User: The target is transthyretin-like protein 46 from Toxocara canis: MKPLLLACLVVVATADVPKFAQSITTRSTGAKGTFLCGKNPAGDVKVRLFRNYTDEPNEILAFTTSSAVTGKFNLEGHTAGRSNGDIEPFIRIYHRCDMDPKKKDYRTFGIKFPKSFVSIGRIARKPYDIGTMNLEIIYPKEKHLKEFKEESVPNFDKLG

The starting design is an 80-residue minibinder: GIKEQLKKFLSDEELDKFIKMYEQYEDRLKAAKNDDELEEISSNLIHDAEIQLKSDGFDVDFNNELVLTMLMYIEEKINQ

Backbone model:
């Protein structure tokens, strides 16, 4: 279909040199914010960015932890090299605010955010700002985990 | 052409700066071995342009429509 991006109606796809710009399936997104536990910055809060609304290890786009000094985090990721480049943007937060220091369990919850924060290409230009979140609050669909399982961020990008 | 479409988003000065950045990347873009490499080099070009414009005091929204138009400009130019 030529040009496909312009929603051109095509009875029969015409043979033309493939349009590079219209063939880009890579998408990117990001999120940022600040975590508190009560009045204090919440450090070492773990954040995973996912390609979709699942907790599947292969769908992880990025990982970071919050600053112990400020509670701030910033992360971004992209889908270069993946067979499905589309993003349903989602972060999952894992933390230990108000948990027994003698145990190793985590509290976890997810945040879905609008697709308007998904950029074409590898660079996330419009990170979703979650603002400041006090982790003493029990957020919707919060779960408890016995441990945080380390997972590598998969690298499907043939260019590194 | 695509240069005229860029004027919907960019002032003449902003556009000139983007075109000059393209010229710095042109040899790398034309030497790309496949679409994946071309995509990476194009992303770097557009990101460098965004950084340069911001550093020079311009307030340009690099939304998806502008980025797509820049990619279309790059594609047009490398095929000349």
């Amino acid at each position: 279909m030529k040009p496909l991006l312009l929603a051109c109606l095509v009875v029969v796809a015409t043979a033309d040199v493939p349009k590079f710009a219209q063939s880009i399936t890579t998408r990117s997104t990001g999120a940022k914010g600040t975590f508190l536990c009560g009045k204090n910055p919440a450090g070492d809060v773990k954040v995973r960015l996912f390609r979709n609304y699942t907790d599947e290890p292969n769908e992880i786009l990025a990982f970071t932890t919050s600053s112990a000094v400020t509670g701030k985090f910033n992360l971004e990721g992209h889908t270069a090299g993946r067979s499905n480049g589309d993003i349903e943007p989602f972060i999952r937060i894992y933390h230990r605010c108000d948990m027994d220091p003698k145990k190793k369990d985590y509290r976890t919850f997810g945040i879905k955010f609008p697709k308007s924060f998904v950029s074409i290409g590898r660079i996330a230009r419009k990170p979703y700002d979650i603002g400041t979140m006090n982790l003493e609050i029990i957020y919707p669909k919060e779960k408890h985990l016995k441990e945080f399982k380390e997972e590598s961020v998969p690298n499907f990008d043939k260019l590194g | 052409g695509i240069k005229e479409q860029l004027k919907k988003f960019l002032s003449d000065e902003e556009l000139d700066k983007f075109i000059k950045m393209y010229e710095q990347y042109e040899d790398r873009l034309k030497a790309a071995k496949n679409d994946d490499e071309l995509e990476e080099i194009s992303s770097n070009l557009i990101h460098d342009a965004e950084i340069q414009l911001k550093s020079d005091g311009f307030d340009v929204d690099f939304n998806n429509e502008l980025v797509l138009t820049m990619l279309m400009y790059i594609e047009e130019k490398i095929n000349q």

Where do they meet?

Expert: Binder helices 3 and 4 lie against two stretches of the target, P18 to T26 and V118 to K126, with L159 nearby. Every structure and effect described here is a prediction, with no binding measurements behind it. Each step is compared with the parent sequence, the best design so far.

User: What does N64W+V67Y do?

Expert: In helix 4, N64 hydrogen-bonds to the target backbone at V118 and I120, and V67 touches target R125. The variant scores below the parent sequence and cannot be placed reliably. Two large rings may crowd this spot while sacrificing the hydrogen bonds.

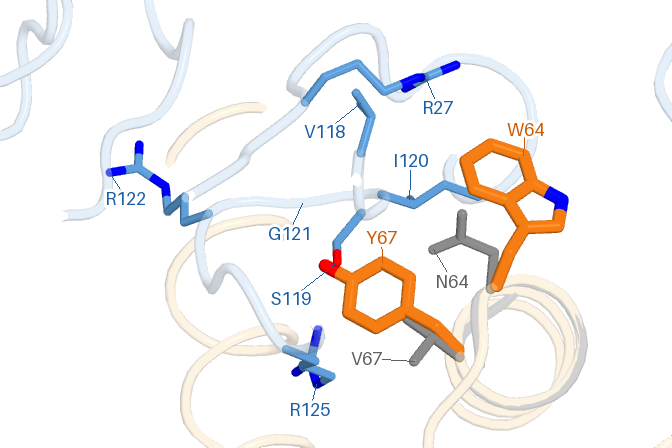
N64W+V67Y laid onto the earlier pose near target V118, I120 and R125, with old side chains gray, new ones orange and target residues blue. The close-ups each come from a single predicted structure, whose polar contacts are dashed; the discussion ignores those that don't recur across predictions.

User: And E39S+I46Y?

Expert: In helix 3, E39 lies against target F20 and I24 and hydrogen-bonds to T26, while I46 grazes target R125. This step is a predicted loss. Its binding mode is uncertain, but serine is probably too short to do the glutamate's work.

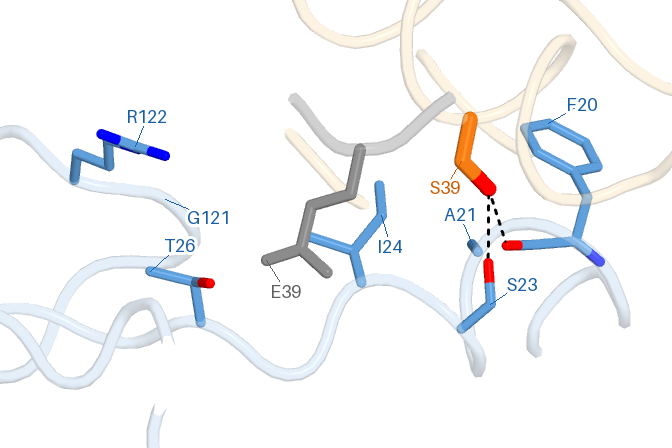
E39S beside target F20, I24 and T26.

User: How about S42A+L68I?

Expert: S42 in helix 3 brushes target F20, and L68 in helix 4 rests on target A21. The pair is predicted to be neutral and is not kept. A42 has no consistent partner and I68 still meets A21, so little seems to change.

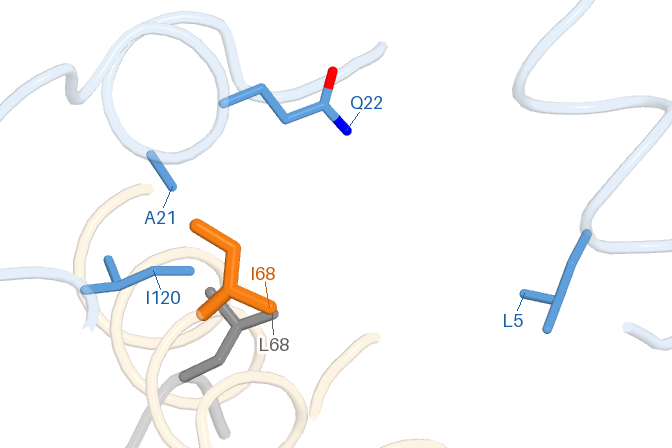
L68I near target A21 and I120.

User: What happens with D35Y+N64D?

Expert: D35 in helix 3 touches target F20, while N64 contacts target S119 and bonds to the V118 and I120 backbone. The variant scores above the starting design and becomes the parent sequence. Y35 spreads across target K19, F20 and S23, and D64 keeps the bond to I120. The ring's broader surface may explain the gain, though this step cannot separate the substitutions.

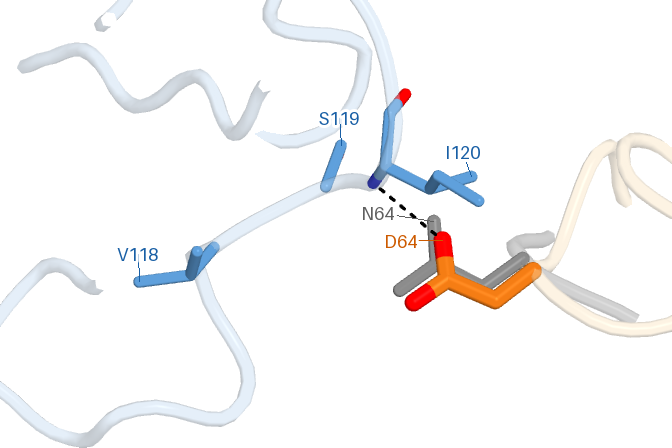
N64D next to target V118, S119 and I120.

User: What about V67E+M72Y?

Expert: In helix 4, V67 now touches target I120, and M72 touches target P18. The change is expected to reduce affinity. E67 forms a salt bridge with target R125 and Y72 meets target A21, while Y35 loses target K19. An exposed charge pair may be poor compensation for the original nonpolar contacts.

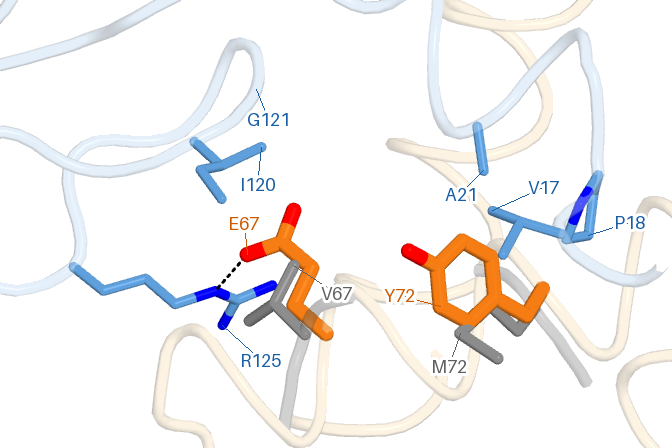
V67E+M72Y among target P18, A21, I120 and R125.

User: And L38F+E39Y?

Expert: These helix 3 neighbours both contact target F20, and E39 also reaches I24 and bonds to T26. A large loss is predicted, with no dependable arrangement of the complex. The rings may overfill the space around F20, or the glutamate's hydrogen bond may be missed.

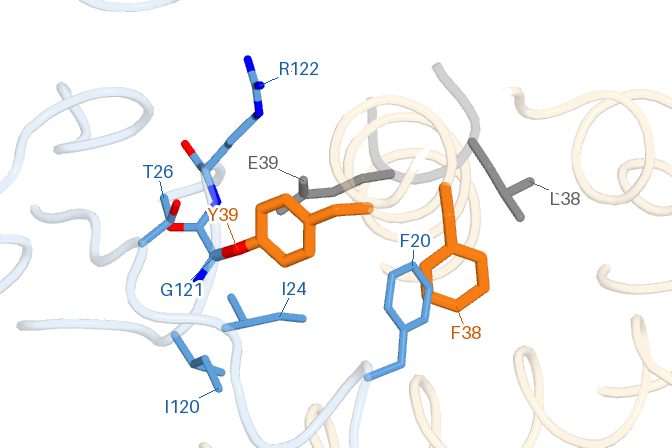
L38F+E39Y around target F20, I24 and T26.

User: How does E39K+L71F fare?

Expert: E39 supplies that bond to target T26, and L71 in helix 4 leans on target F20. The variant scores far below the parent sequence, and its contacts cannot be trusted. Reversing the charge near target R122 is a plausible cause, although F71 may contribute.

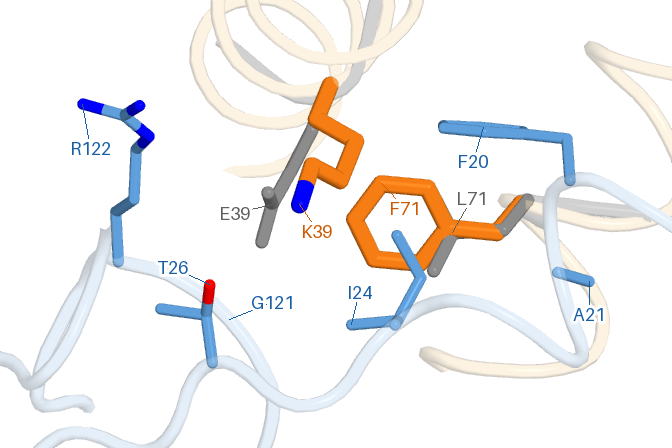
E39K+L71F overlaid on the earlier pose, with target F20, T26 and R122.

User: What does L68M+L71Y do?

Expert: L68 now only skims target A21 and I120, while L71 touches target F20. This pair is expected to enhance affinity, and both substitutions are carried forward. M68 settles against A21 and I120, and Y71 covers F20 plus target I24. The longer side chains probably fill space that the leucines leave open, but their separate shares are unknown.

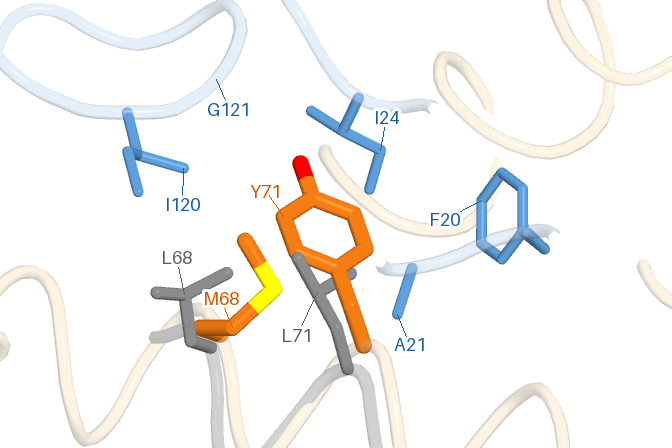
L68M+L71Y facing target F20, A21, I24 and I120.

User: What about M72F+E75W?

Expert: M72 touches target P18. Further along helix 4, E75 also meets P18 and hydrogen-bonds to the target backbone at K19, F20 and A21. The step is predicted to be strongly deleterious. The binder shifts, leaving W75 against target Q22 and I24 and F72 in only faint contact with them. A carboxylate suits the exposed backbone NH groups at the start of a helix, and tryptophan probably cannot replace that anchor.

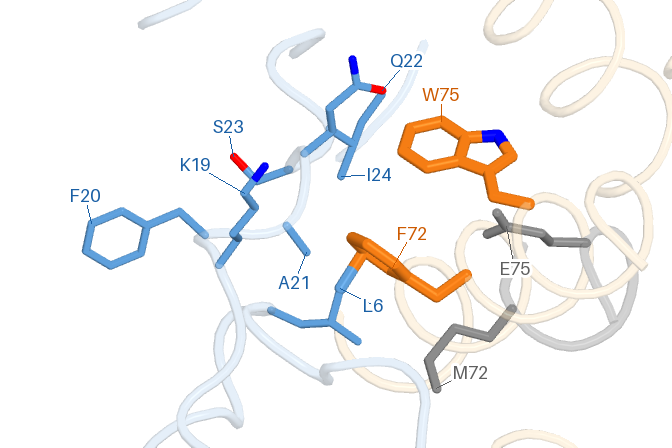
M72F+E75W near target K19, F20, Q22 and I24.

User: And Y35D by itself?

Expert: This restores the starting aspartate where Y35 covers target K19, F20 and S23. It is predicted to be harmful, so tyrosine stays. D35 reaches only F20. Because the substitution stands alone, it supports a contribution from Y35 itself, likely through its wider coverage.

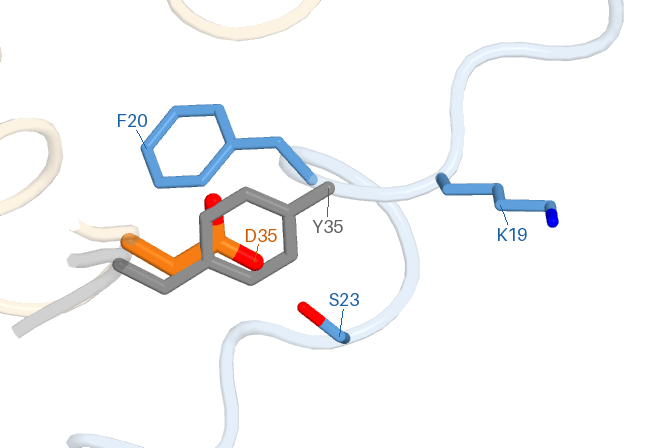
Y35D beside target K19, F20 and S23.

User: What happens with E50I+E75A?

Expert: E50 in helix 3 forms a salt bridge with target R125, and E75 holds the target backbone from K19 to A21. The result is a large predicted loss. The binder moves, with I50 scarcely reaching R125 and A75 scarcely reaching target F20. New polar contacts appear elsewhere, including a salt bridge from E39 to target R122, but apparently cannot make up for the two missing carboxylates.

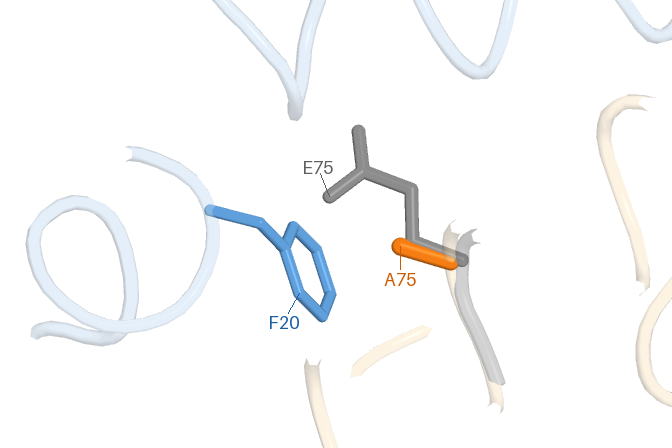
E75A near target F20, with the old binder laid onto the new pose.

User: How about Y35F+E39R?

Expert: Y35 lies across target K19, F20 and S23, and E39 across target F20, I24 and T26. This is expected to reduce affinity sharply, and no reliable placement emerges. Arginine, like lysine, may be unwelcome near the target's positive charges, though losing the tyrosine hydroxyl could matter too.

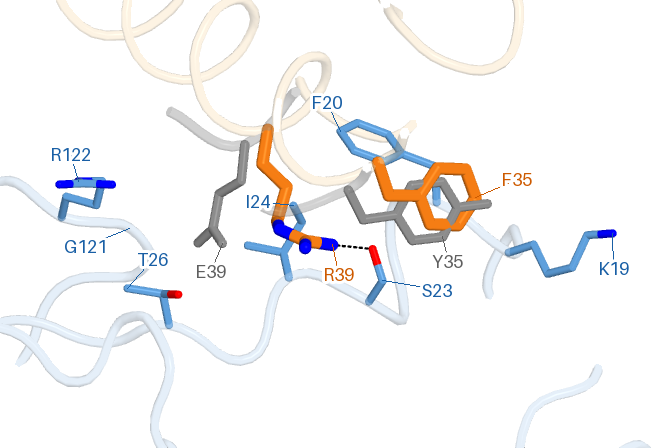
Y35F+E39R with target K19, F20, T26 and R122.

User: What does S43D do?

Expert: S43 in helix 3 touches target R122. The substitution is predicted to be beneficial and joins the parent sequence. D43 keeps that contact and adds a hydrogen bond to the R122 backbone. The binder resettles, bringing V67 and Y71 onto target I120 as M68 leaves it, and Y71 also gains target A21. The gain belongs to this one substitution, probably through both the new bond and the altered packing.

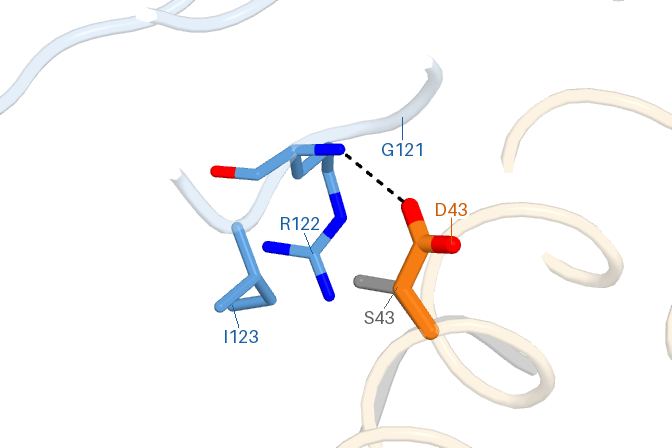
S43D beside target G121, R122 and I123.

User: And D64L+E75L?

Expert: Both helix 4 residues bond to target backbone, D64 at I120 and E75 from K19 to A21. The variant scores far below the parent sequence, with its position on the target unresolved. Leucine side chains cannot hydrogen-bond, so the helix presumably loses an attachment at each end.

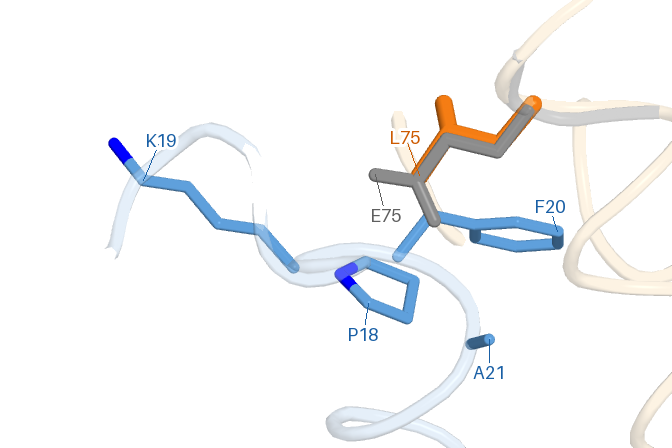
E75L superimposed on the earlier pose, near target P18, K19, F20 and A21.

User: What about Y35H+Y71M?

Expert: Y35 covers target K19, F20 and S23, while Y71 spans target F20, A21, I24 and I120. Replacing both is predicted to be very harmful. H35 keeps F20 and hydrogen-bonds to S23 but loses K19, and M71 falls short of I120. E50 also sits less closely against target R125. Reduced coverage is a likely cause, with neither substitution singled out.

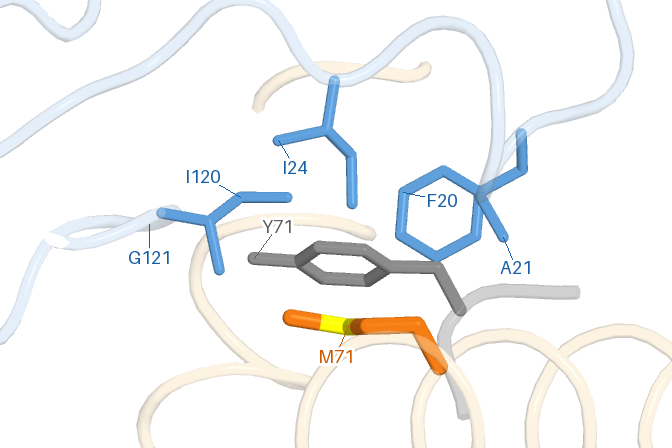
Y71M among target F20, A21, I24 and I120.

User: How does D36H+E50T fare?

Expert: In helix 3, D36 makes glancing contact with target L159, and E50 pairs with target R125. The step is a predicted loss. In a shifted pose, H36 meets target D157, while T50 hardly reaches R125. The missing salt bridge may outweigh the added contact.

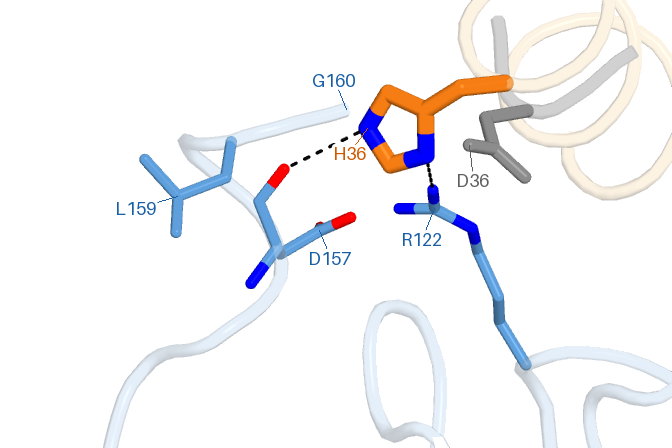
D36H near target R122, D157 and L159.

User: Which design comes out best overall?

Expert: The one carrying D35Y+S43D+N64D+L68M+L71Y: GIKEQLKKFLSDEELDKFIKMYEQYEDRLKAAKNYDELEEISDNLIHDAEIQLKSDGFDVDFNDELVMTMYMYIEEKINQ

It scores far above the starting design, and its interface is predicted with confidence.

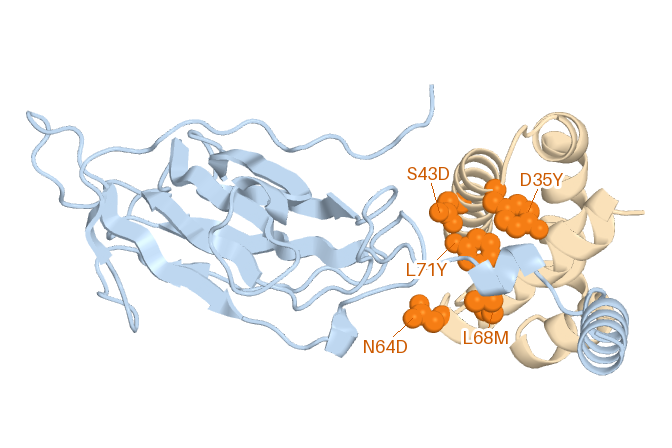
The whole final complex, with the target pale blue, the binder pale orange and side chains that differ from the start as orange spheres.

User: What does this target want from a binder?

Expert: The predictions favor broad side chains around target F20, A21, I24 and I120. On the binder, that means tyrosines at 35 and 71, supported by nonpolar L38, V67 and M68, with M72 against target P18.

They also favor acidic binder residues around that patch: E39 for target T26, D43 for the R122 backbone, E50 for the R125 side chain, D64 for the I120 backbone (which asparagine also reaches), and E75 for the backbone from K19 to A21. Only Y35 and D43 are supported by single substitutions, so the other preferences are inferred from pairs and contacts.

The changes to avoid, on those paired predictions, are replacing E39 with a short, aromatic or positive residue, making 64 or 75 hydrophobic, giving up the salt bridge at 50, and trading both tyrosines for smaller side chains. Extra bulk looks most useful where it extends packing and leaves the polar anchors in place.